The target is the head-tail connector protein of an uncultured Selenomonas sp.

Target sequence: MDKELSTVKSYLRIDADIDSEDDILGELIAAAHLYIETSTGKKYVPDNPIMQMLVKMLVAHWYTNRNAMNGKSNAAEYPHTITAILGHIQISSDYERR

Starting minibinder sequence: SEELYKKVEKRLIKIMEKYPDDDEGMEIALYIALSALPAAVQEEEPEEYAEELKELKEYLSEEILEEVKEIMEELAEDNENVKELVEQVFGKEQ

In silico complex, binder last:
């Protein structure tokens, strides 16, 4: 199992042996990488713990809302943290422009 | 300021490496360090953030809370709004 996929499943509390969501989670992980790069203008850095956490948060947010839950009211609880991390990466000169 | 963000990021990465199993605590620490503290630095009235931080700190492990407090105390050396936050959230150090 891909390490990033395994980490995301652990974050979502999905057992490693359960593979029924692996395809959709893999698609969301790829979308998170692209979203980070397009939102910040910076290259995704796989070894950066802040970017790894951002991927987990984005995937969890989208995965929860994908299940037709009433995400309109729940989206507000995590957008500030996600937005703050994206803003930090966007302005930081420690991150390489794409 | 850019120096502020770089200093905070270095501290956060060390914390994340030290406590890799506490995702919820790390989410809160990231929010405090990258959203609440920068906003407080720029604002003249930090009271709003003090109430939020008092609530959020209750979800942190003792270890992560101490690390967050150290970040705040370091920032307080150069920023009166953050100094006031430290006093309201943790009480004054004697």

No binder described here was made or assayed; all structures and binding effects are computed.

## Variant 1: E9->H + L30->M

Binder E9, in helix 1, contacts target I50 and hydrogen-bonds to target H88 and Y95; L30, in helix 2, rests against target M53 and I85. Replacing both greatly hurts predicted binding. No reliable bound arrangement emerges, so either replacement could be responsible.

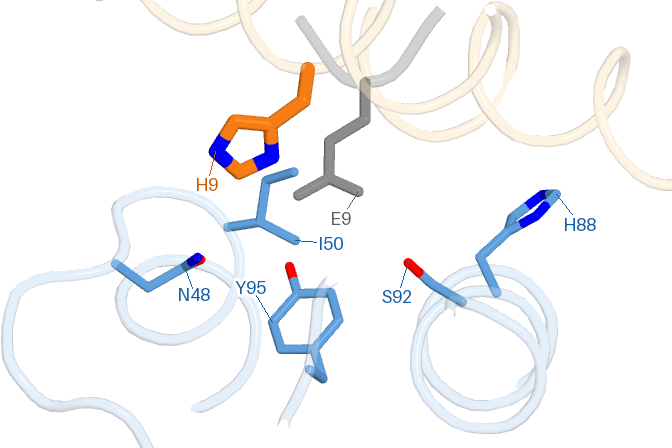
E9->H near target I50, H88 and Y95, with the old side chain gray, the new one orange and target residues blue. Only one of the repeated predictions is pictured each time, with dashes for its possible hydrogen bonds; the description keeps to bonds found in a majority of the models.

## Variant 2: Y5->Q + I13->F

In helix 1, Y5 touches target H88, and I13 touches target P49 and I50. The variant is predicted to bind more tightly and becomes the current lead. Q5 meets target I91, while F13 keeps both neighbors and adds target N48. The larger ring may cover this mostly nonpolar patch better, though its contribution is not isolated.

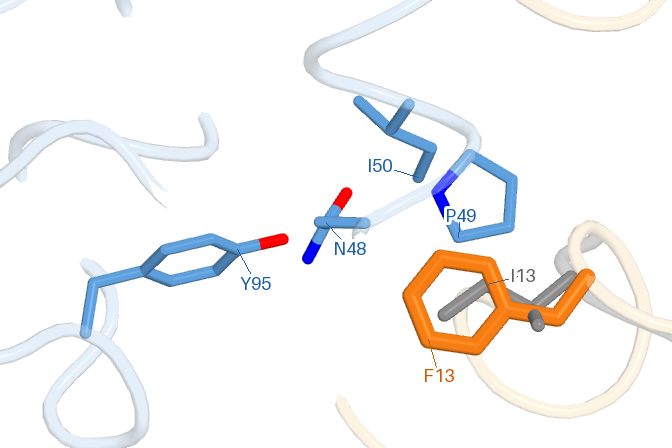
I13->F near target N48, P49 and I50.

## Variant 3: E2->Q + E9->D

Binder E2 hydrogen-bonds to target S93, and E9 to target H88 and Y95. Calculations indicate that these replacements disfavor complex formation. Those bonds disappear while D9 stays near the acidic target D94, plausibly leaving repulsion uncompensated.

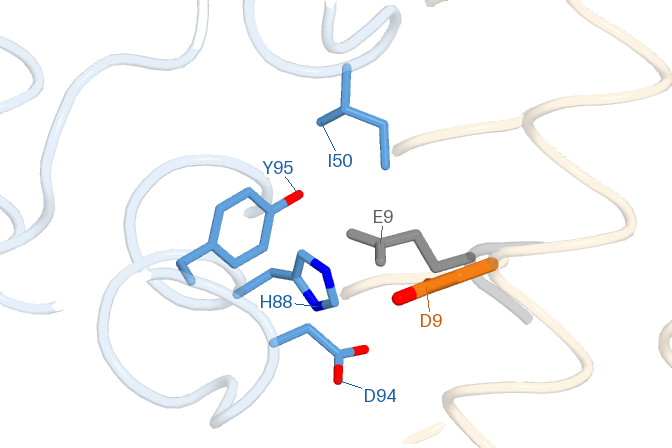
E9->D near target H88, D94 and Y95.

## Variant 4: K6->F + M16->F

In helix 1, K6 forms a salt bridge with target D94, and M16 contacts target P49, I50 and M53. The two phenylalanines lower predicted affinity. F6 touches target D94 without pairing with its charge, and F16 loses target M53; either loss may contribute.

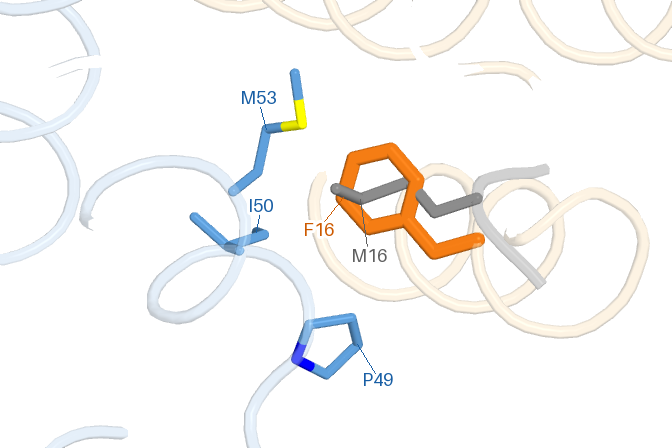
M16->F near target P49, I50 and M53.

## Variant 5: K6->M + L30->I

Binder K6 pairs with target D94, and L30 sits against target M53 and I85. Given these replacements, the binder is expected to bind far worse. No dependable complex is modelled; losing the charge or branching closer to the backbone at position 30 might disturb the fit.

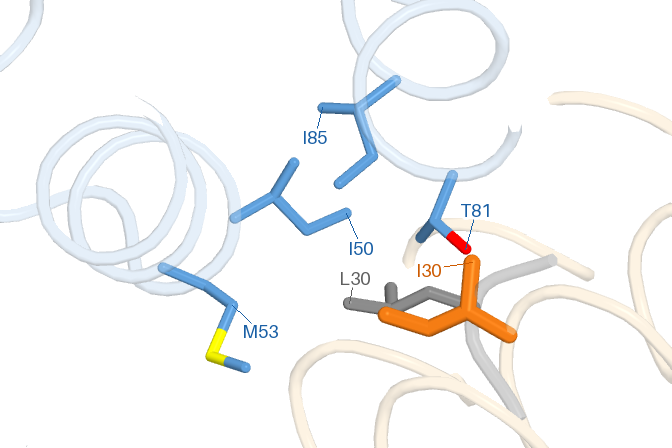
L30->I overlaid on the earlier design's pose, near target M53 and I85.

## Variant 6: D23->A + L30->T

In helix 2, D23 touches target Y11 and forms a salt bridge with target K56, while L30 covers target M53 and I85. This pair severely hurts predicted binding. The binder's placement is uncertain, but alanine cannot form the bridge, and small, polar threonine probably suits the nonpolar patch poorly.

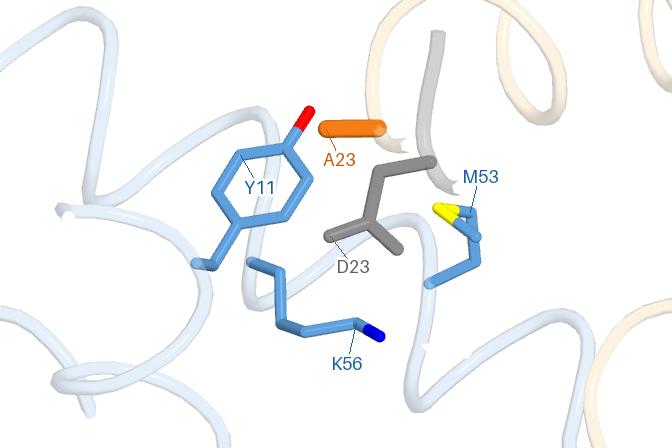
D23->A near target Y11, M53 and K56.

## Variant 7: K6->P + L30->I

These replacements again alter the partners of target D94 (binder K6) and target M53 and I85 (binder L30). Modelled binding is much looser than the current lead's. No credible interface appears, and proline may compound any effect of isoleucine by disrupting helix 1.

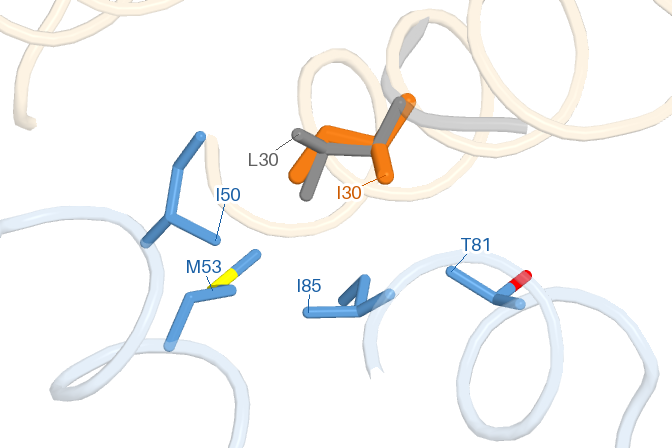
L30->I near target I50, M53 and I85.

## Variant 8: L12->I + L34->H

Binder L12, in helix 1, grazes target I50; L34, in helix 2, lies against target I85 and H88. Calculations indicate that the pair strongly disfavors complex formation. The contacts cannot be assigned reliably, though polar histidine may be a poor partner for target I85.

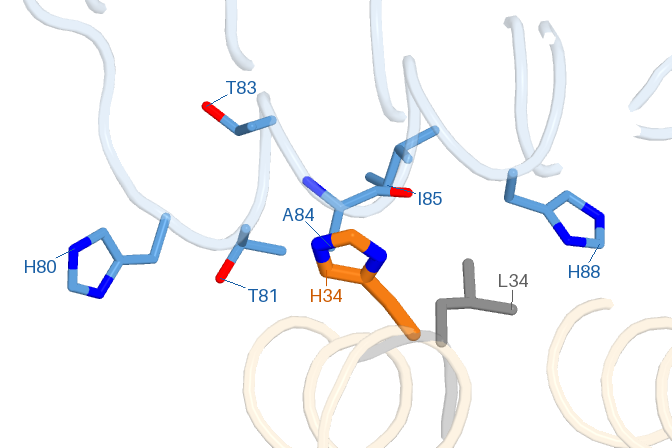
L34->H overlaid on the earlier design's pose, near target A84, I85 and H88.

## Variant 9: Q5->A + P38->R

Binder Q5 contacts target I91, while P38, in helix 2, has no lasting target contact. The replacements raise predicted affinity and are carried forward. A5 only brushes target D94 and R38 finds no regular partner, but binder M26, E27 and Y31 gain contacts with target M53, Y11 and A84, respectively. Adding alanine and removing proline may steady the helices.

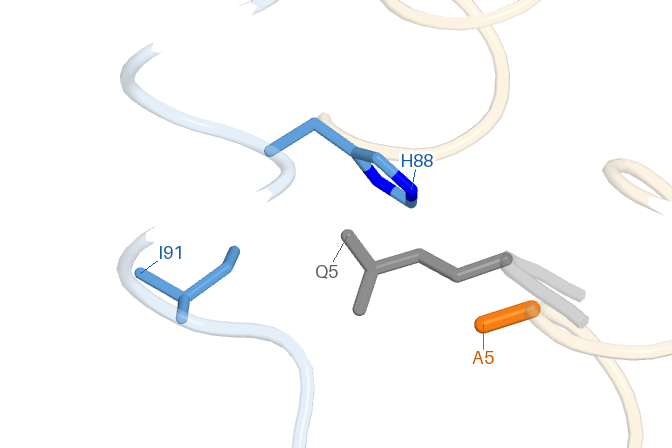
Q5->A near target H88 and I91.

## Variant 10: E9->D + L56->D

Binder E9 contacts target I50, H88 and Y95; L56, in helix 3, has no consistent target partner. With these replacements the binder is expected to bind better, and it becomes the current lead. D9 loses target I50 but, unlike in variant 3, keeps the hydrogen bonds to target H88 and Y95. Binder L12 gains target I50, while L30 loses target I85. Aspartate's fit seems to depend on the surrounding sequence, and D56 may contribute indirectly.

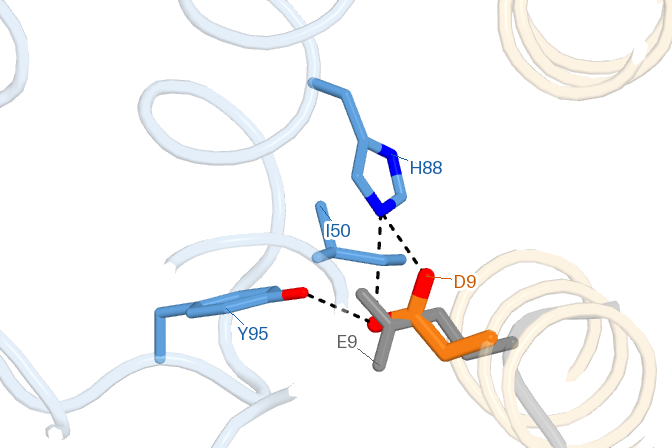
E9->D near target I50, H88 and Y95.

## Variant 11: E27->A + L37->F

In helix 2, E27 hydrogen-bonds to target Y11 and touches target M57, while L37 skims target H88. The pair lowers computed affinity. A27 contacts target M57 and Y78, and F37 settles against target H88, apparently without making up for the lost hydrogen bond.

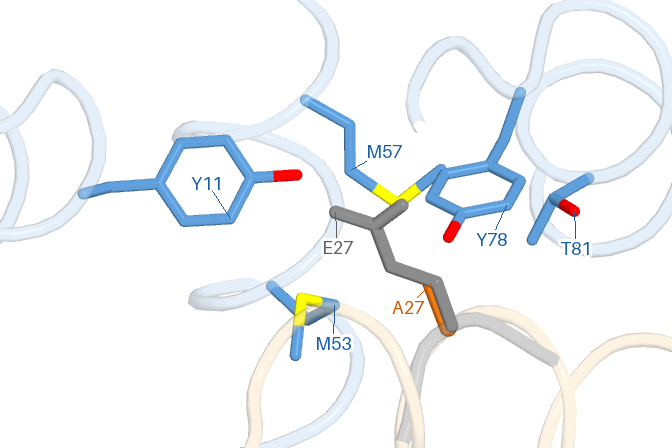
E27->A near target Y11, M57 and Y78.

## Variant 12: Y31->Q + L37->F

Binder Y31, in helix 2, spans target H80, T81 and A84; L37 lightly touches target H88. Replacing both greatly hurts predicted binding. Q31 hydrogen-bonds to target T81 but loses A84, and F37 reaches target H88 and I91. The new polar bond probably cannot replace the ring's broad surface.

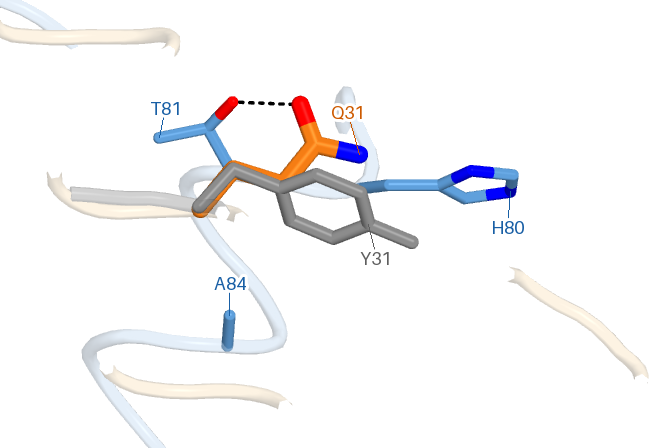
Y31->Q near target H80, T81 and A84.

## Variant 13: E27->A + Y31->Q

Binder E27 bonds to target Y11, and Y31 covers target H80, T81 and A84. The variant is predicted to bind far more loosely. A27 makes only glancing contacts, and Q31 holds only target T81, to which it hydrogen-bonds. Weakening two adjacent turns likely loosens helix 2 from the target.

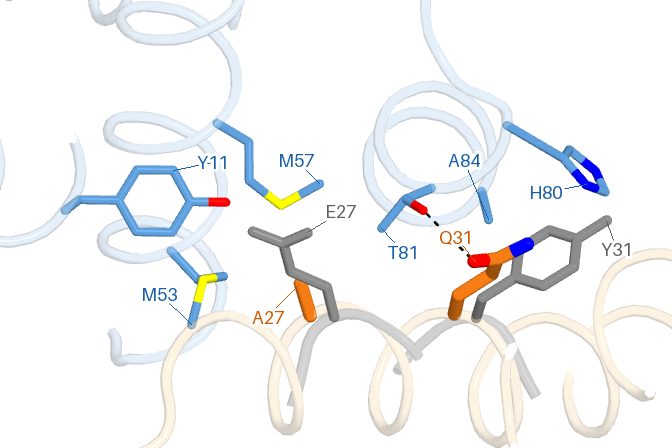
E27->A + Y31->Q near target Y11, M57, H80 and T81.

## Variant 14: E2->K + L53->F

Binder E2 hydrogen-bonds to target S93, while binder L53, in helix 3, makes no sustained target contact. Calculations indicate that the pair favors complex formation, making this the current lead. K2 loses the bond and F53 gains no partner, so their contacts do not explain the improvement.

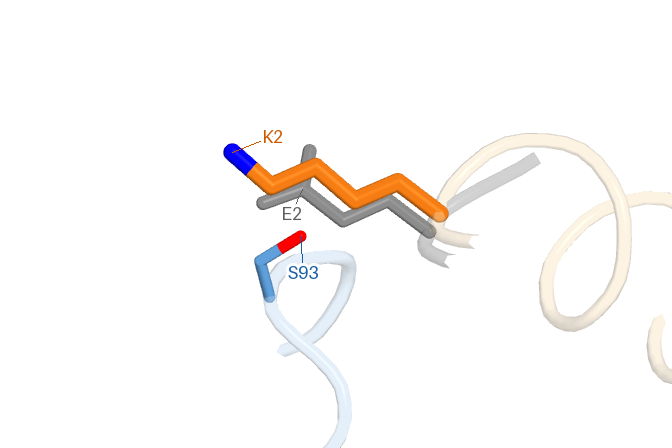
E2->K near target S93.

## Variant 15: Y31->W + L34->A

Binder Y31 contacts target H80, T81 and A84, and L34 contacts target I85 and H88. The replacements sharply lower predicted affinity. W31 loses target A84, A34 trades target I85 for A84, and binder E52 loses a hydrogen bond to target H80. A bulkier ring beside a shortened side chain may match this surface poorly.

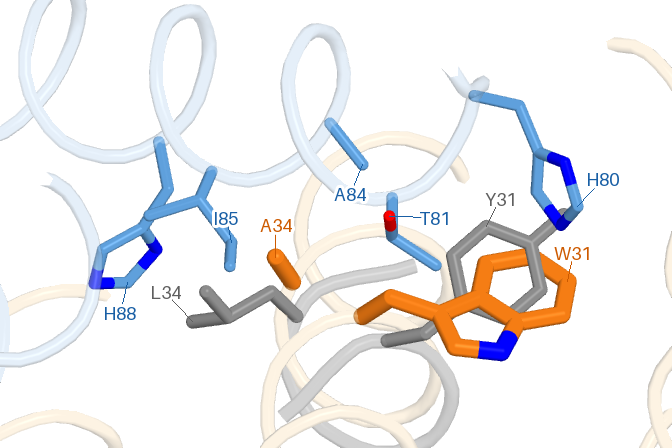
Y31->W + L34->A near target H80, A84, I85 and H88.

## Variant 16: F13->L + R38->S

Binder F13 covers target N48, P49 and I50, while R38 now grazes target A84. This pair badly hurts modelled binding. L13 misses target N48, as isoleucine did, and S38 has no stable partner; binder L12 and Y31 also lose target I50 and A84, respectively. The ring's reach probably matters, although position 38 may contribute.

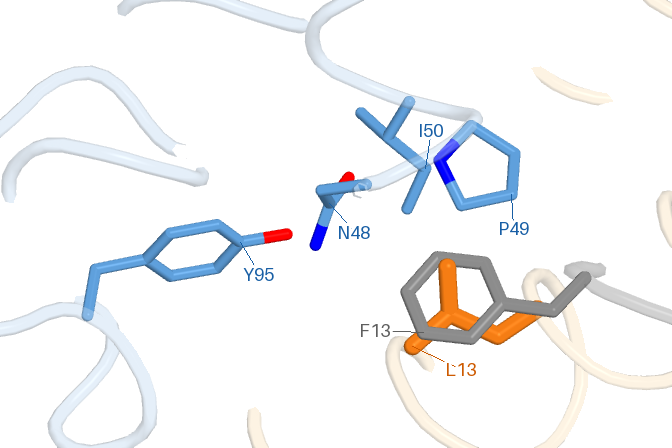
F13->L near target N48, P49 and I50.

## Variant 17: A5->H + M26->I

Binder A5 lightly touches target H88 and S92, and M26, in helix 2, brushes target M53. The variant is predicted to bind much like the current lead and is not kept. Both new residues make these contacts firmer, but binder K6 loses target D94, possibly offsetting the gain.

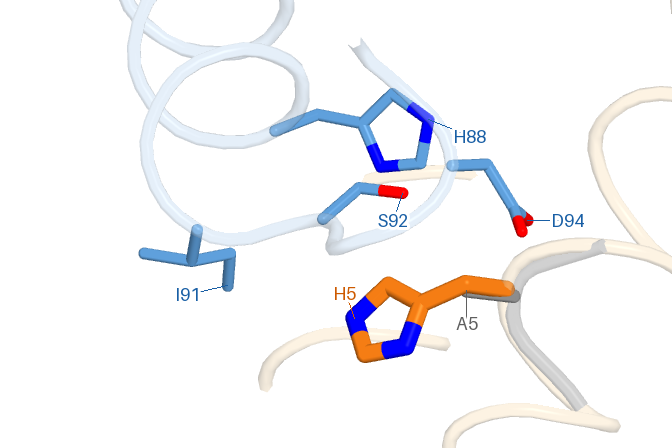
A5->H near target H88, S92 and D94.

## Variant 18: M26->Q + L30->E

Binder M26 skims target M53, and L30 now lies against target I50 and M53. Calculations indicate that the pair strongly disfavors complex formation. No trustworthy bound structure results; burying polar or charged groups against this nonpolar patch is probably costly.

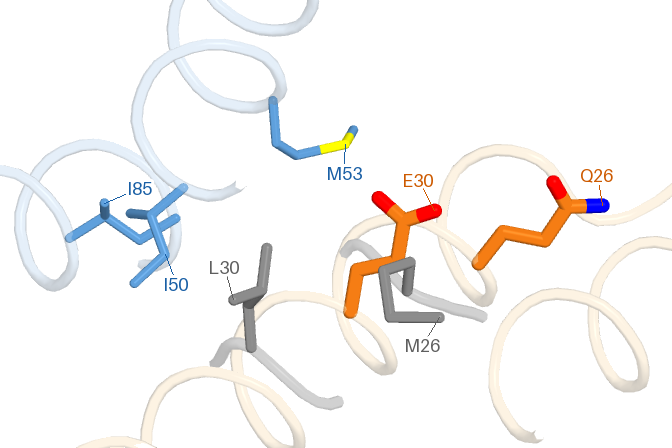
M26->Q + L30->E near target I50, M53 and I85.

## Final design

The best design is variant 14, predicted to bind far better than the starting binder. It carries E2->K + Y5->A + E9->D + I13->F + P38->R + L53->F + L56->D.

Final sequence: SKELAKKVDKRLFKIMEKYPDDDEGMEIALYIALSALRAAVQEEEPEEYAEEFKEDKEYLSEEILEEVKEIMEELAEDNENVKELVEQVFGKEQ

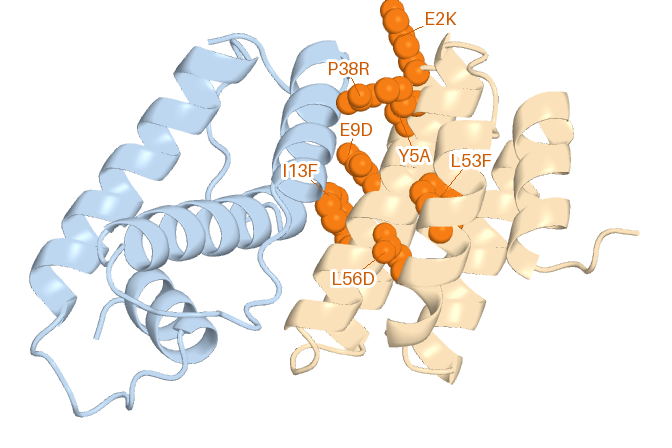
The final complex, with the target pale blue, the binder pale orange and side chains that differ from the start as orange spheres.

The predictions favor a nonpolar center on binder helices 1 and 2: aromatic F13, flexible M16 and L30 over target P49, I50 and M53, with Y31 and L34 along the target's H80 to H88 stretch. Around it, they favor acidic binder residues with specific partners: D9 with target H88 and Y95, D23 with target K56, and E27 with target Y11. Binder K6 stays beside target D94, and E52 bonds to target H80.

Because replacements come in pairs, individual preferences remain inferences. The predictions argue most against replacing binder L30, Y31 or L34, since every variant that does so fares far worse, and also against shrinking F13 or removing the E27 hydrogen bond. They leave more room at peripheral binder positions such as 2, 5, 53 and 56.